The target is an SH3 domain-containing protein from Streptomyces.

Target sequence: MPGGITKAAVAAVIAAAAAVASTTSAQATPLPYPVTDQVSTGSHVGVYSQPYDTPANNLGYTPLSKGDYLMIDCWIAGGQVGNAGDVWYRTWQVEYANGSSWATVTDPWWTFAPYVDGALYFHNNIVPPC

Starting binder sequence: MLLKILKLRARIEPLKDGNGRLILMAIIDLEDEDGEPRMRLIFPVSTEEQRQELLDTLERGGFPPDLIERVREAFEEYKRTGKPVVVEN

Here is the predicted structure of the unmutated complex.
Amino acid sequence: MPGGITKAAVAAVIAAAAAVASTTSAQATPLPYPVTDQVSTGSHVGVYSQPYDTPANNLGYTPLSKGDYLMIDCWIAGGQVGNAGDVWYRTWQVEYANGSSWATVTDPWWTFAPYVDGALYFHNNIVPPC
Amino acid sequence: MLLKILKLRARIEPLKDGNGRLILMAIIDLEDEDGEPRMRLIFPVSTEEQRQELLDTLERGGFPPDLIERVREAFEEYKRTGKPVVVEN
């Protein structure tokens, strides 16, 4: 696995370019720093438009699997998912092990933290609450 | 459960934003006890408040105080020299 932000070059191709396709705006790539680019240790992690796991909120991206990466900035207590809790990561980018990636610069995405990494970065206090 | 950090590499360097302006960034690569990359922290550090936010984050994450102090010193080194700075454990 190449070091961290190497995958960010692929992400810049996707989100920044798409965000300004119809304008000459300098708003092409304002990332919501600070962020953490972290590895998923879980499987079948859905990407949602709200921190709540209903089908209506599922954005239809390929679910994250072990070894995929995601870029997050904060967590929130959102919708309960079974017995796994209610902690969700606010997510701005997903990077799959196959090299594809997708990013958003306007409306954040949400991933369920217990499925991503056992909510590790919530428990270790590195990722702040939103 | 705190993340057990065996390897930290911090790099302080300028990056251009979408407007072509320079933003000073700290990029912190972290590996777990198996030597696998786990996370990369990406913080703007152009202002004192931004620099303090990174230092607070490292403290909350349980990083050794001497490493945190070396990151603080690296901010001052960059300010003095204008050159990228690398901090490693």
């Amino acid at each position: 696995m190449p070091g961290g932000i190497t995958k960010a070059a692929v992400a810049a191709v996707i989100a920044a370019a798409a965000a300004v396709a119809s304008t000459t705006s300098a708003q092409a790539t304002p990332l919501p720093y600070p962020v953490t680019d972290q590895v998923s240790t879980g499987s079948h992690v859905g990407v949602y438009s709200q921190p709540y796991d209903t089908p209506a909120n599922n954005l239809g991206y390929t679910p994250l699997s072990k070894g995929d990466y995601l870029m997050i900035d904060c967590w929130i207590a959102g919708g309960q998912v079974g017995n796994a809790g209610d902690v969700w990561y606010r997510t701005w980018q997903v990077e799959y092990a196959n090299g594809s990636s997708w990013a958003t610069v306007t409306d954040p995405w949400w991933t369920f933290a217990p499925y991503v990494d056992g909510a590790l970065y919530f428990h270790n206090n590195i990722v702040p609450p939103c | 459960m705190l993340l057990k950090i065996l390897k930290l590499r911090a790099r302080i360097e300028p990056l251009k934003d979408g407007n072509g302006r320079l933003i000073l960034m700290a990029i912190i690569d972290l590996e777990d006890e198996d030597g696998e990359p786990r996370m990369r922290l990406i913080f703007p550090v152009s202002t004192e408040e931004q620099r303090q936010e990174l230092l607070d984050t490292l403290e909350r994450g349980g990083f050794p105080p001497d490493l945190i102090e070396r990151v603080r010193e690296a901010f001052e080194e960059y300010k003095r020299t204008g050159k990228p700075v690398v901090v490693e454990n």

All structures and effects on binding described here are computed estimates, untested by experiment.

The first candidate applies Leu2Gln/Asp17Arg to the starting binder, our initial baseline. Neither Leu2, in a loop, nor Asp17, on the first strand, makes steady contact with the target. In short, the prediction is much worse. The model cannot place this binder reliably, and the old contacts do not explain why or implicate either swap.

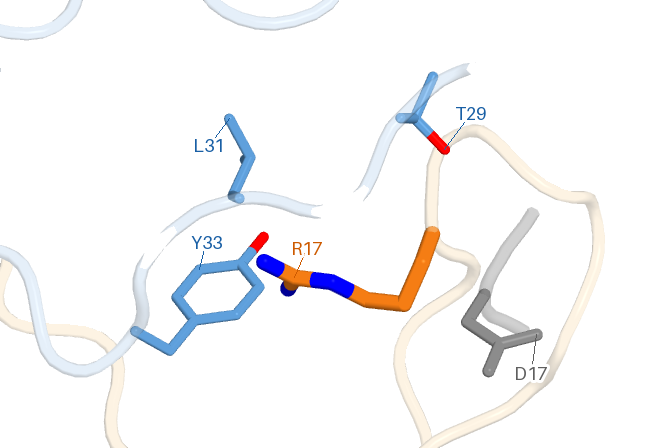
Asp17Arg is overlaid on the earlier pose near target Thr29, Leu31 and Tyr33, with the old side chain gray, the new one orange and target residues blue. Throughout, dashed lines are the polar contacts of just the one model drawn; some don't hold up in repeat predictions, and the text doesn't count them.

Met39Val shortens a side chain on the binder's third strand that lies against target Thr36, Gln38, Tyr121 and Ile126. Grafting it onto the baseline loosens the predicted grip. No dependable pose emerges, and valine probably lacks the reach to span this patch.

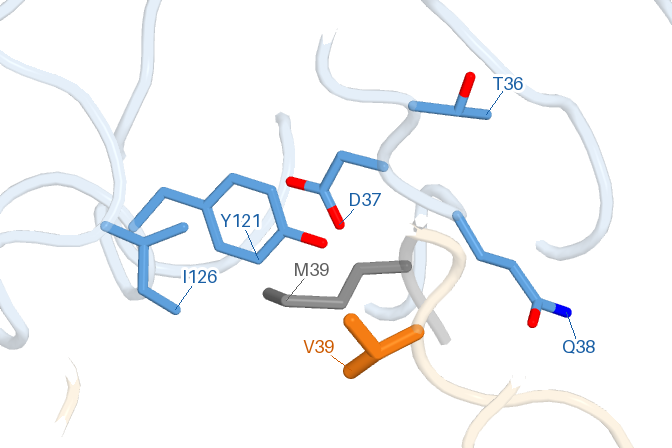
Met39Val is shown with target Thr36, Gln38, Tyr121 and Ile126.

Thr57Glu changes a residue on the binder's first helix that touches target Ile126. Evaluated for predicted binding, it is strongly unfavorable. Its placement is uncertain, but a charged carboxylate is plausibly a poor neighbor for isoleucine's hydrocarbon.

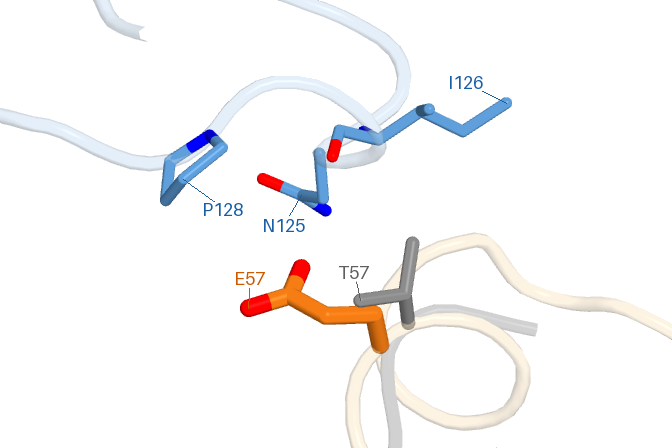
Thr57Glu is overlaid on the earlier pose beside target Asn125, Ile126 and Pro128.

Leu41Tyr puts an aromatic ring on the third strand, where leucine meets target Thr36. In a word, the forecast is worse. The model finds no convincing arrangement, perhaps because the ring needs more room than leucine. The starting binder remains the baseline.

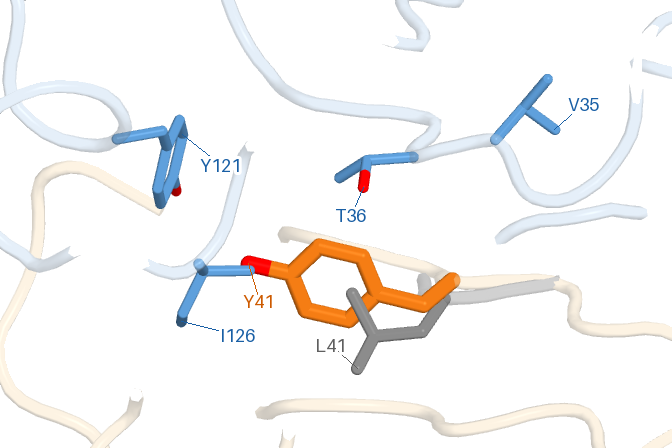
Leu41Tyr is overlaid on the earlier pose among target Val35, Thr36, Tyr121 and Ile126.

Ile42Phe alters the adjacent binder residue, which rests against target Tyr33 and Val35 and shares a backbone hydrogen bond with the latter. Adding it improves the predicted grip, and this candidate becomes the baseline. In a shifted pose, Phe42 keeps those interactions and also reaches target Ala16. The larger ring likely covers more nonpolar surface while preserving the pairing of the strands.

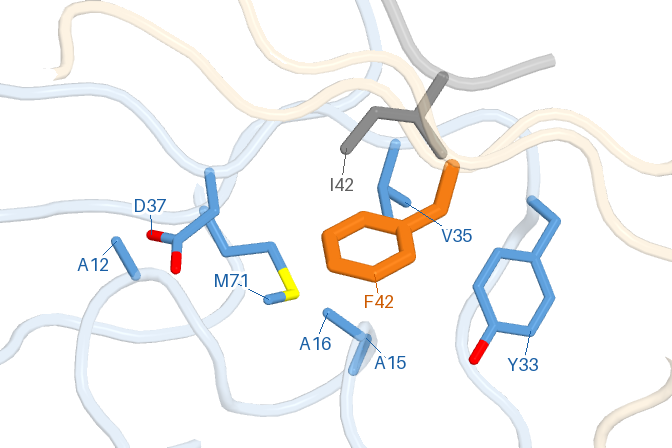
Ile42Phe is shown with target Ala16, Tyr33 and Val35 and their neighbors.

Met39Tyr/Phe43Trp changes two third-strand residues: the methionine contacts target Thr36, Gln38, Tyr121 and Ile126, and the phenylalanine contacts target Pro34. The computed verdict is strongly favorable, and both swaps join the baseline. The pose moves, and Tyr39 gives up Ile126, keeps the other partners and forms a hydrogen bond to target Asp117. Trp43 stays against Pro34. Both the new hydroxyl and a broader ring facing proline could help, but this candidate cannot separate them.

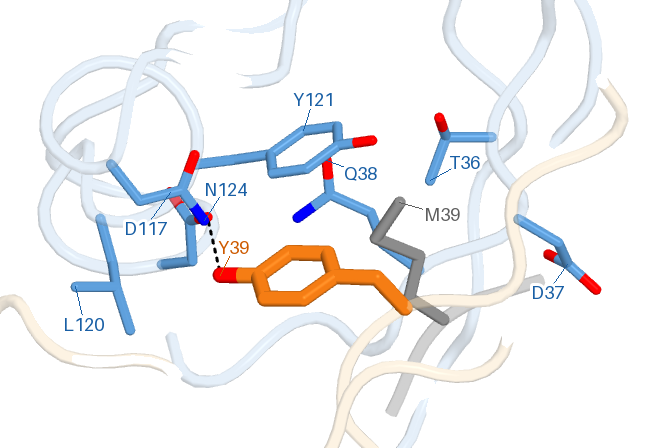
Met39Tyr is shown with target Thr36, Gln38, Asp117 and Tyr121.

Arg40Ser replaces the binder residue between those two, whose backbone hydrogen-bonds to that of target Asp37. Put briefly, predicted binding is far worse, with no trustworthy pose. Serine could make the same backbone bond, so the side chain seems to matter, perhaps by supporting the strand or attracting the negative aspartate.

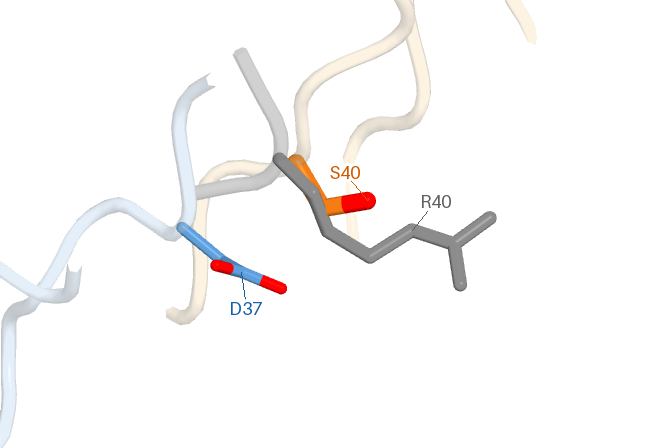
Arg40Ser is shown opposite target Asp37.

Lys16Arg/Met25Tyr changes a first-strand lysine with no steady target contact and a second-strand methionine that touches target Tyr33. Together the swaps greatly weaken the modeled grip, leaving the binder's position unresolved. A rigid ring may fit against Tyr33 less easily than flexible methionine, although neither swap is tested alone.

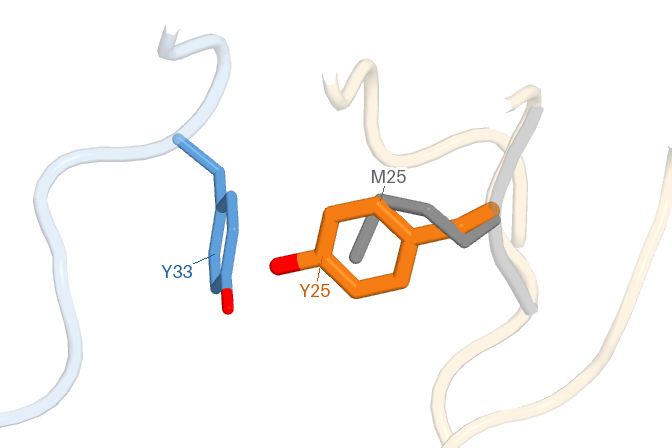
Met25Tyr is overlaid on the earlier pose next to target Tyr33.

Arg40Gly removes the side chain from the binder residue paired with target Asp37. The call on predicted binding is strongly unfavorable, and no reliable complex forms in the model. Like serine, glycine loses arginine's length and charge, and its flexibility may further unsettle the strand.

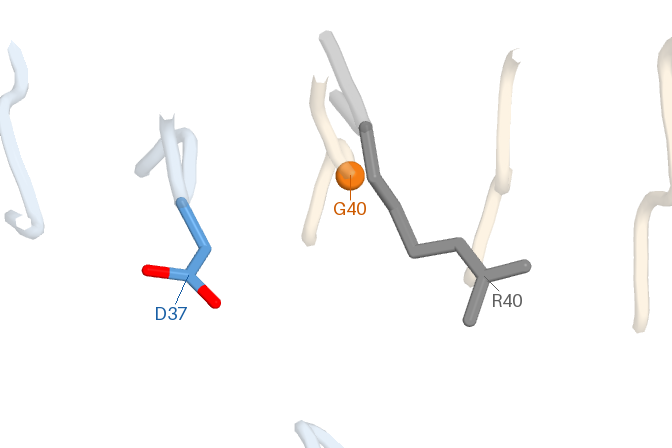
Arg40Gly is shown opposite target Asp37.

Phe42Val trims the binder residue that contacts target Tyr33 and pairs with Val35. Summed up, the prediction is much worse. The pose is uncertain, but the order at this position, phenylalanine above isoleucine and valine well below phenylalanine, suggests that nonpolar bulk matters more than valine's preference for strands.

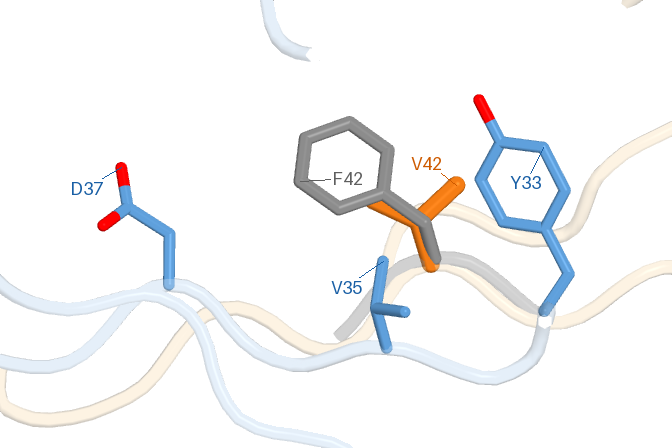
Phe42Val is overlaid on the earlier pose with target Tyr33, Val35 and Asp37.

Leu2Tyr changes a binder loop residue that now grazes target Leu120. Grafting it onto the baseline leaves the predicted grip about the same, and it is not kept. The pose shifts, and Tyr2 touches and hydrogen-bonds to target His123, while binder Met1 loses its contact with that histidine. Gain and loss may roughly cancel.

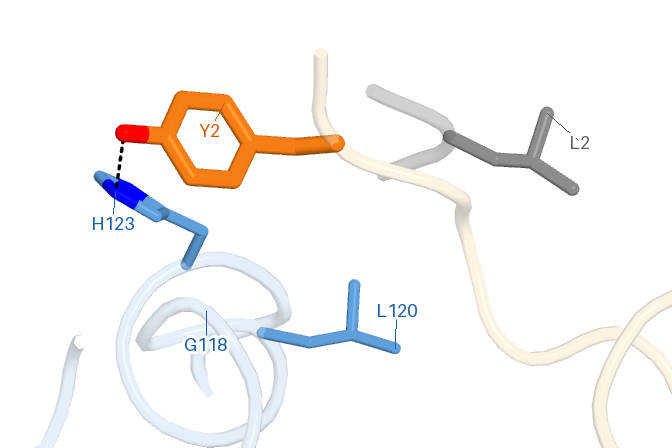
Leu2Tyr is shown near target Gly118, Leu120 and His123.

Glu31Phe replaces a charged second-strand residue that has no steady target contact. Its computed effect on binding is favorable, so it enters the baseline. Phe31 makes no steady contact either, though the pose shifts and binder Met1 leaves target His123. The contacts do not explain the gain; an indirect effect on the binder's fold or charge is possible.

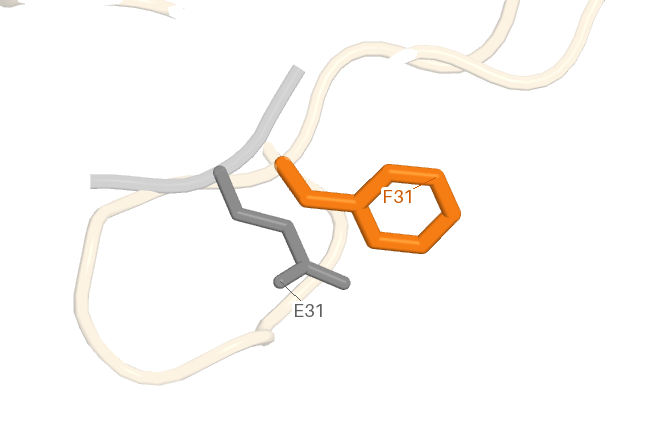
Glu31Phe is shown with no target residue close enough to draw.

Leu2Phe/Leu41Phe exchanges two binder leucines. Leu2 now lies against target His123, while Leu41 only brushes target Val35, Thr36, Tyr121 and Ile126. In brief, the forecast is far worse, and the model settles on no clear pose. The earlier tyrosine swaps at these sites make position 41 the likelier cause, without proving it.

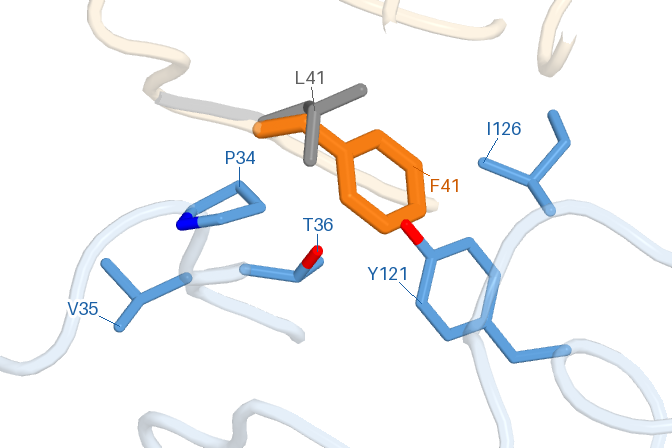
Leu41Phe is overlaid on the earlier pose among target Val35, Thr36, Tyr121 and Ile126.

Tyr39Met restores the original residue where the binder's tyrosine contacts target Thr36, Gln38 and Tyr121 and bonds to Asp117. This swap sharply loosens the predicted grip. In a shifted pose, methionine regains target Ile126 but loses the hydrogen bond. Because binder Trp43 stays in place, the comparison shows that Tyr39 matters in its own right, probably in part through its hydroxyl.

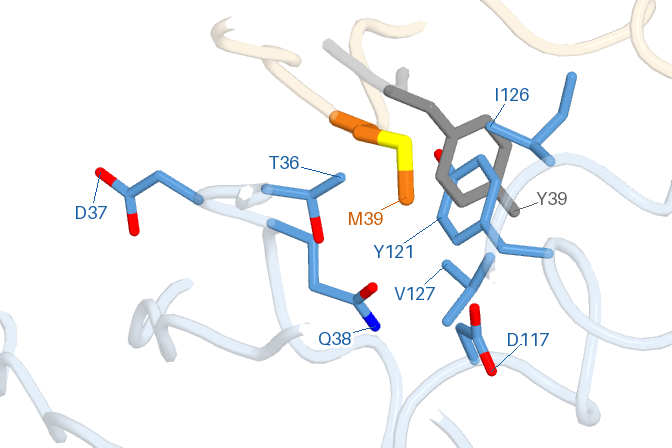
Tyr39Met is shown with target Thr36, Gln38, Asp117, Tyr121 and Ile126.

Leu41Trp enlarges the binder residue that skims target Val35, Thr36, Tyr121 and Ile126. Assessed for predicted binding, it is strongly unfavorable and yields no dependable placement. Every candidate with an aromatic residue here fares worse, suggesting that light contact need not mean spare room.

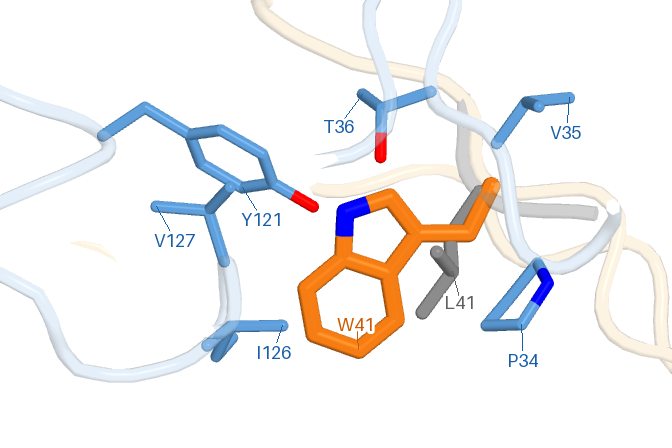
Leu41Trp is overlaid on the earlier pose among target Val35, Thr36, Tyr121 and Ile126.

Arg60Lys keeps the positive charge at a first-helix position in slight contact with target Asn125. Simply put, the prediction is much worse. Lys60 only grazes target Asn124 and Asn125, and contacts this faint do not explain so large a change.

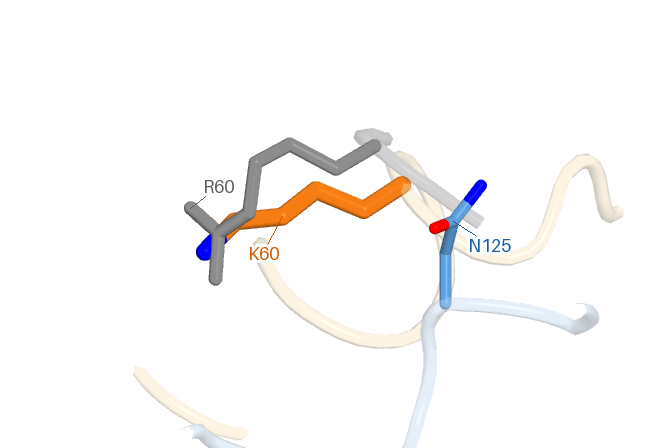
Arg60Lys is shown beside target Asn125.

Thr57Tyr introduces a ring where the binder's threonine meets target Ile126. Placing it on the baseline greatly weakens the expected grip, and the pose becomes unreliable. Tyrosine and glutamate both exceed threonine in size, so crowding would account for the two results better than charge alone.

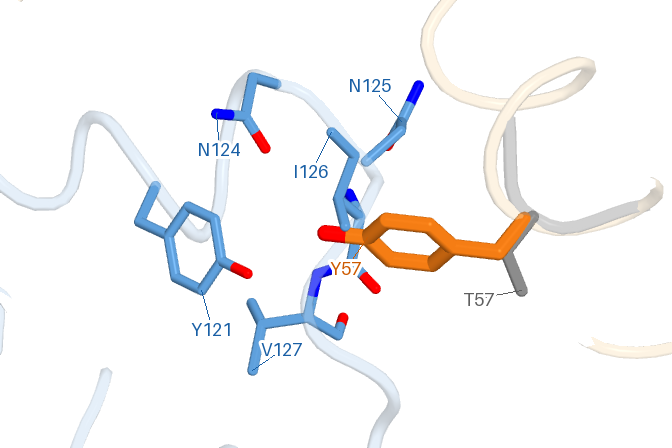
Thr57Tyr is overlaid on the earlier pose near target Tyr121, Asn125 and Ile126.

The best design overall carries Glu31Phe/Met39Tyr/Ile42Phe/Phe43Trp. It is predicted to bind far better than the start, and its interface is modeled with confidence.

Final binder sequence: MLLKILKLRARIEPLKDGNGRLILMAIIDLFDEDGEPRYRLFWPVSTEEQRQELLDTLERGGFPPDLIERVREAFEEYKRTGKPVVVEN

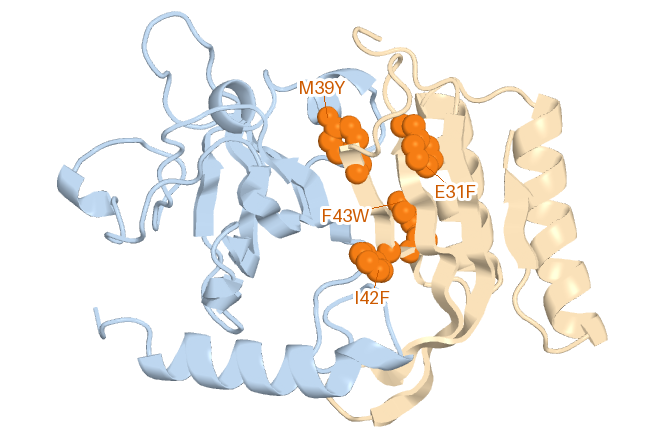
The final complex is shown with the target pale blue, the binder pale orange and side chains that differ from the start as orange spheres.

The predictions favor a binder that pairs a strand with the target's, joining the backbones of binder Arg40 and Phe42 to target Asp37 and Val35. Along that strand they favor tyrosine at 39 to reach target Asp117, arginine at 40, leucine at 41, and a large nonpolar ring at 42 against target Tyr33 and Val35. Binder Trp43 and Pro44 cover target Pro34, although tryptophan's own benefit is unproven.

Around this core, binder Ile23 and Met25 meet target Tyr33, binder Leu30 and Thr57 meet target Ile126, and binder Leu2 and Leu3 meet target His123 and Leu120. The predictions also prefer phenylalanine at binder position 31 and arginine at 60, for reasons the contacts leave open. They argue against smaller side chains at 39, 40 and 42, aromatic rings at 41, bulky or charged replacements at 57 and, more tentatively, tyrosine at 25.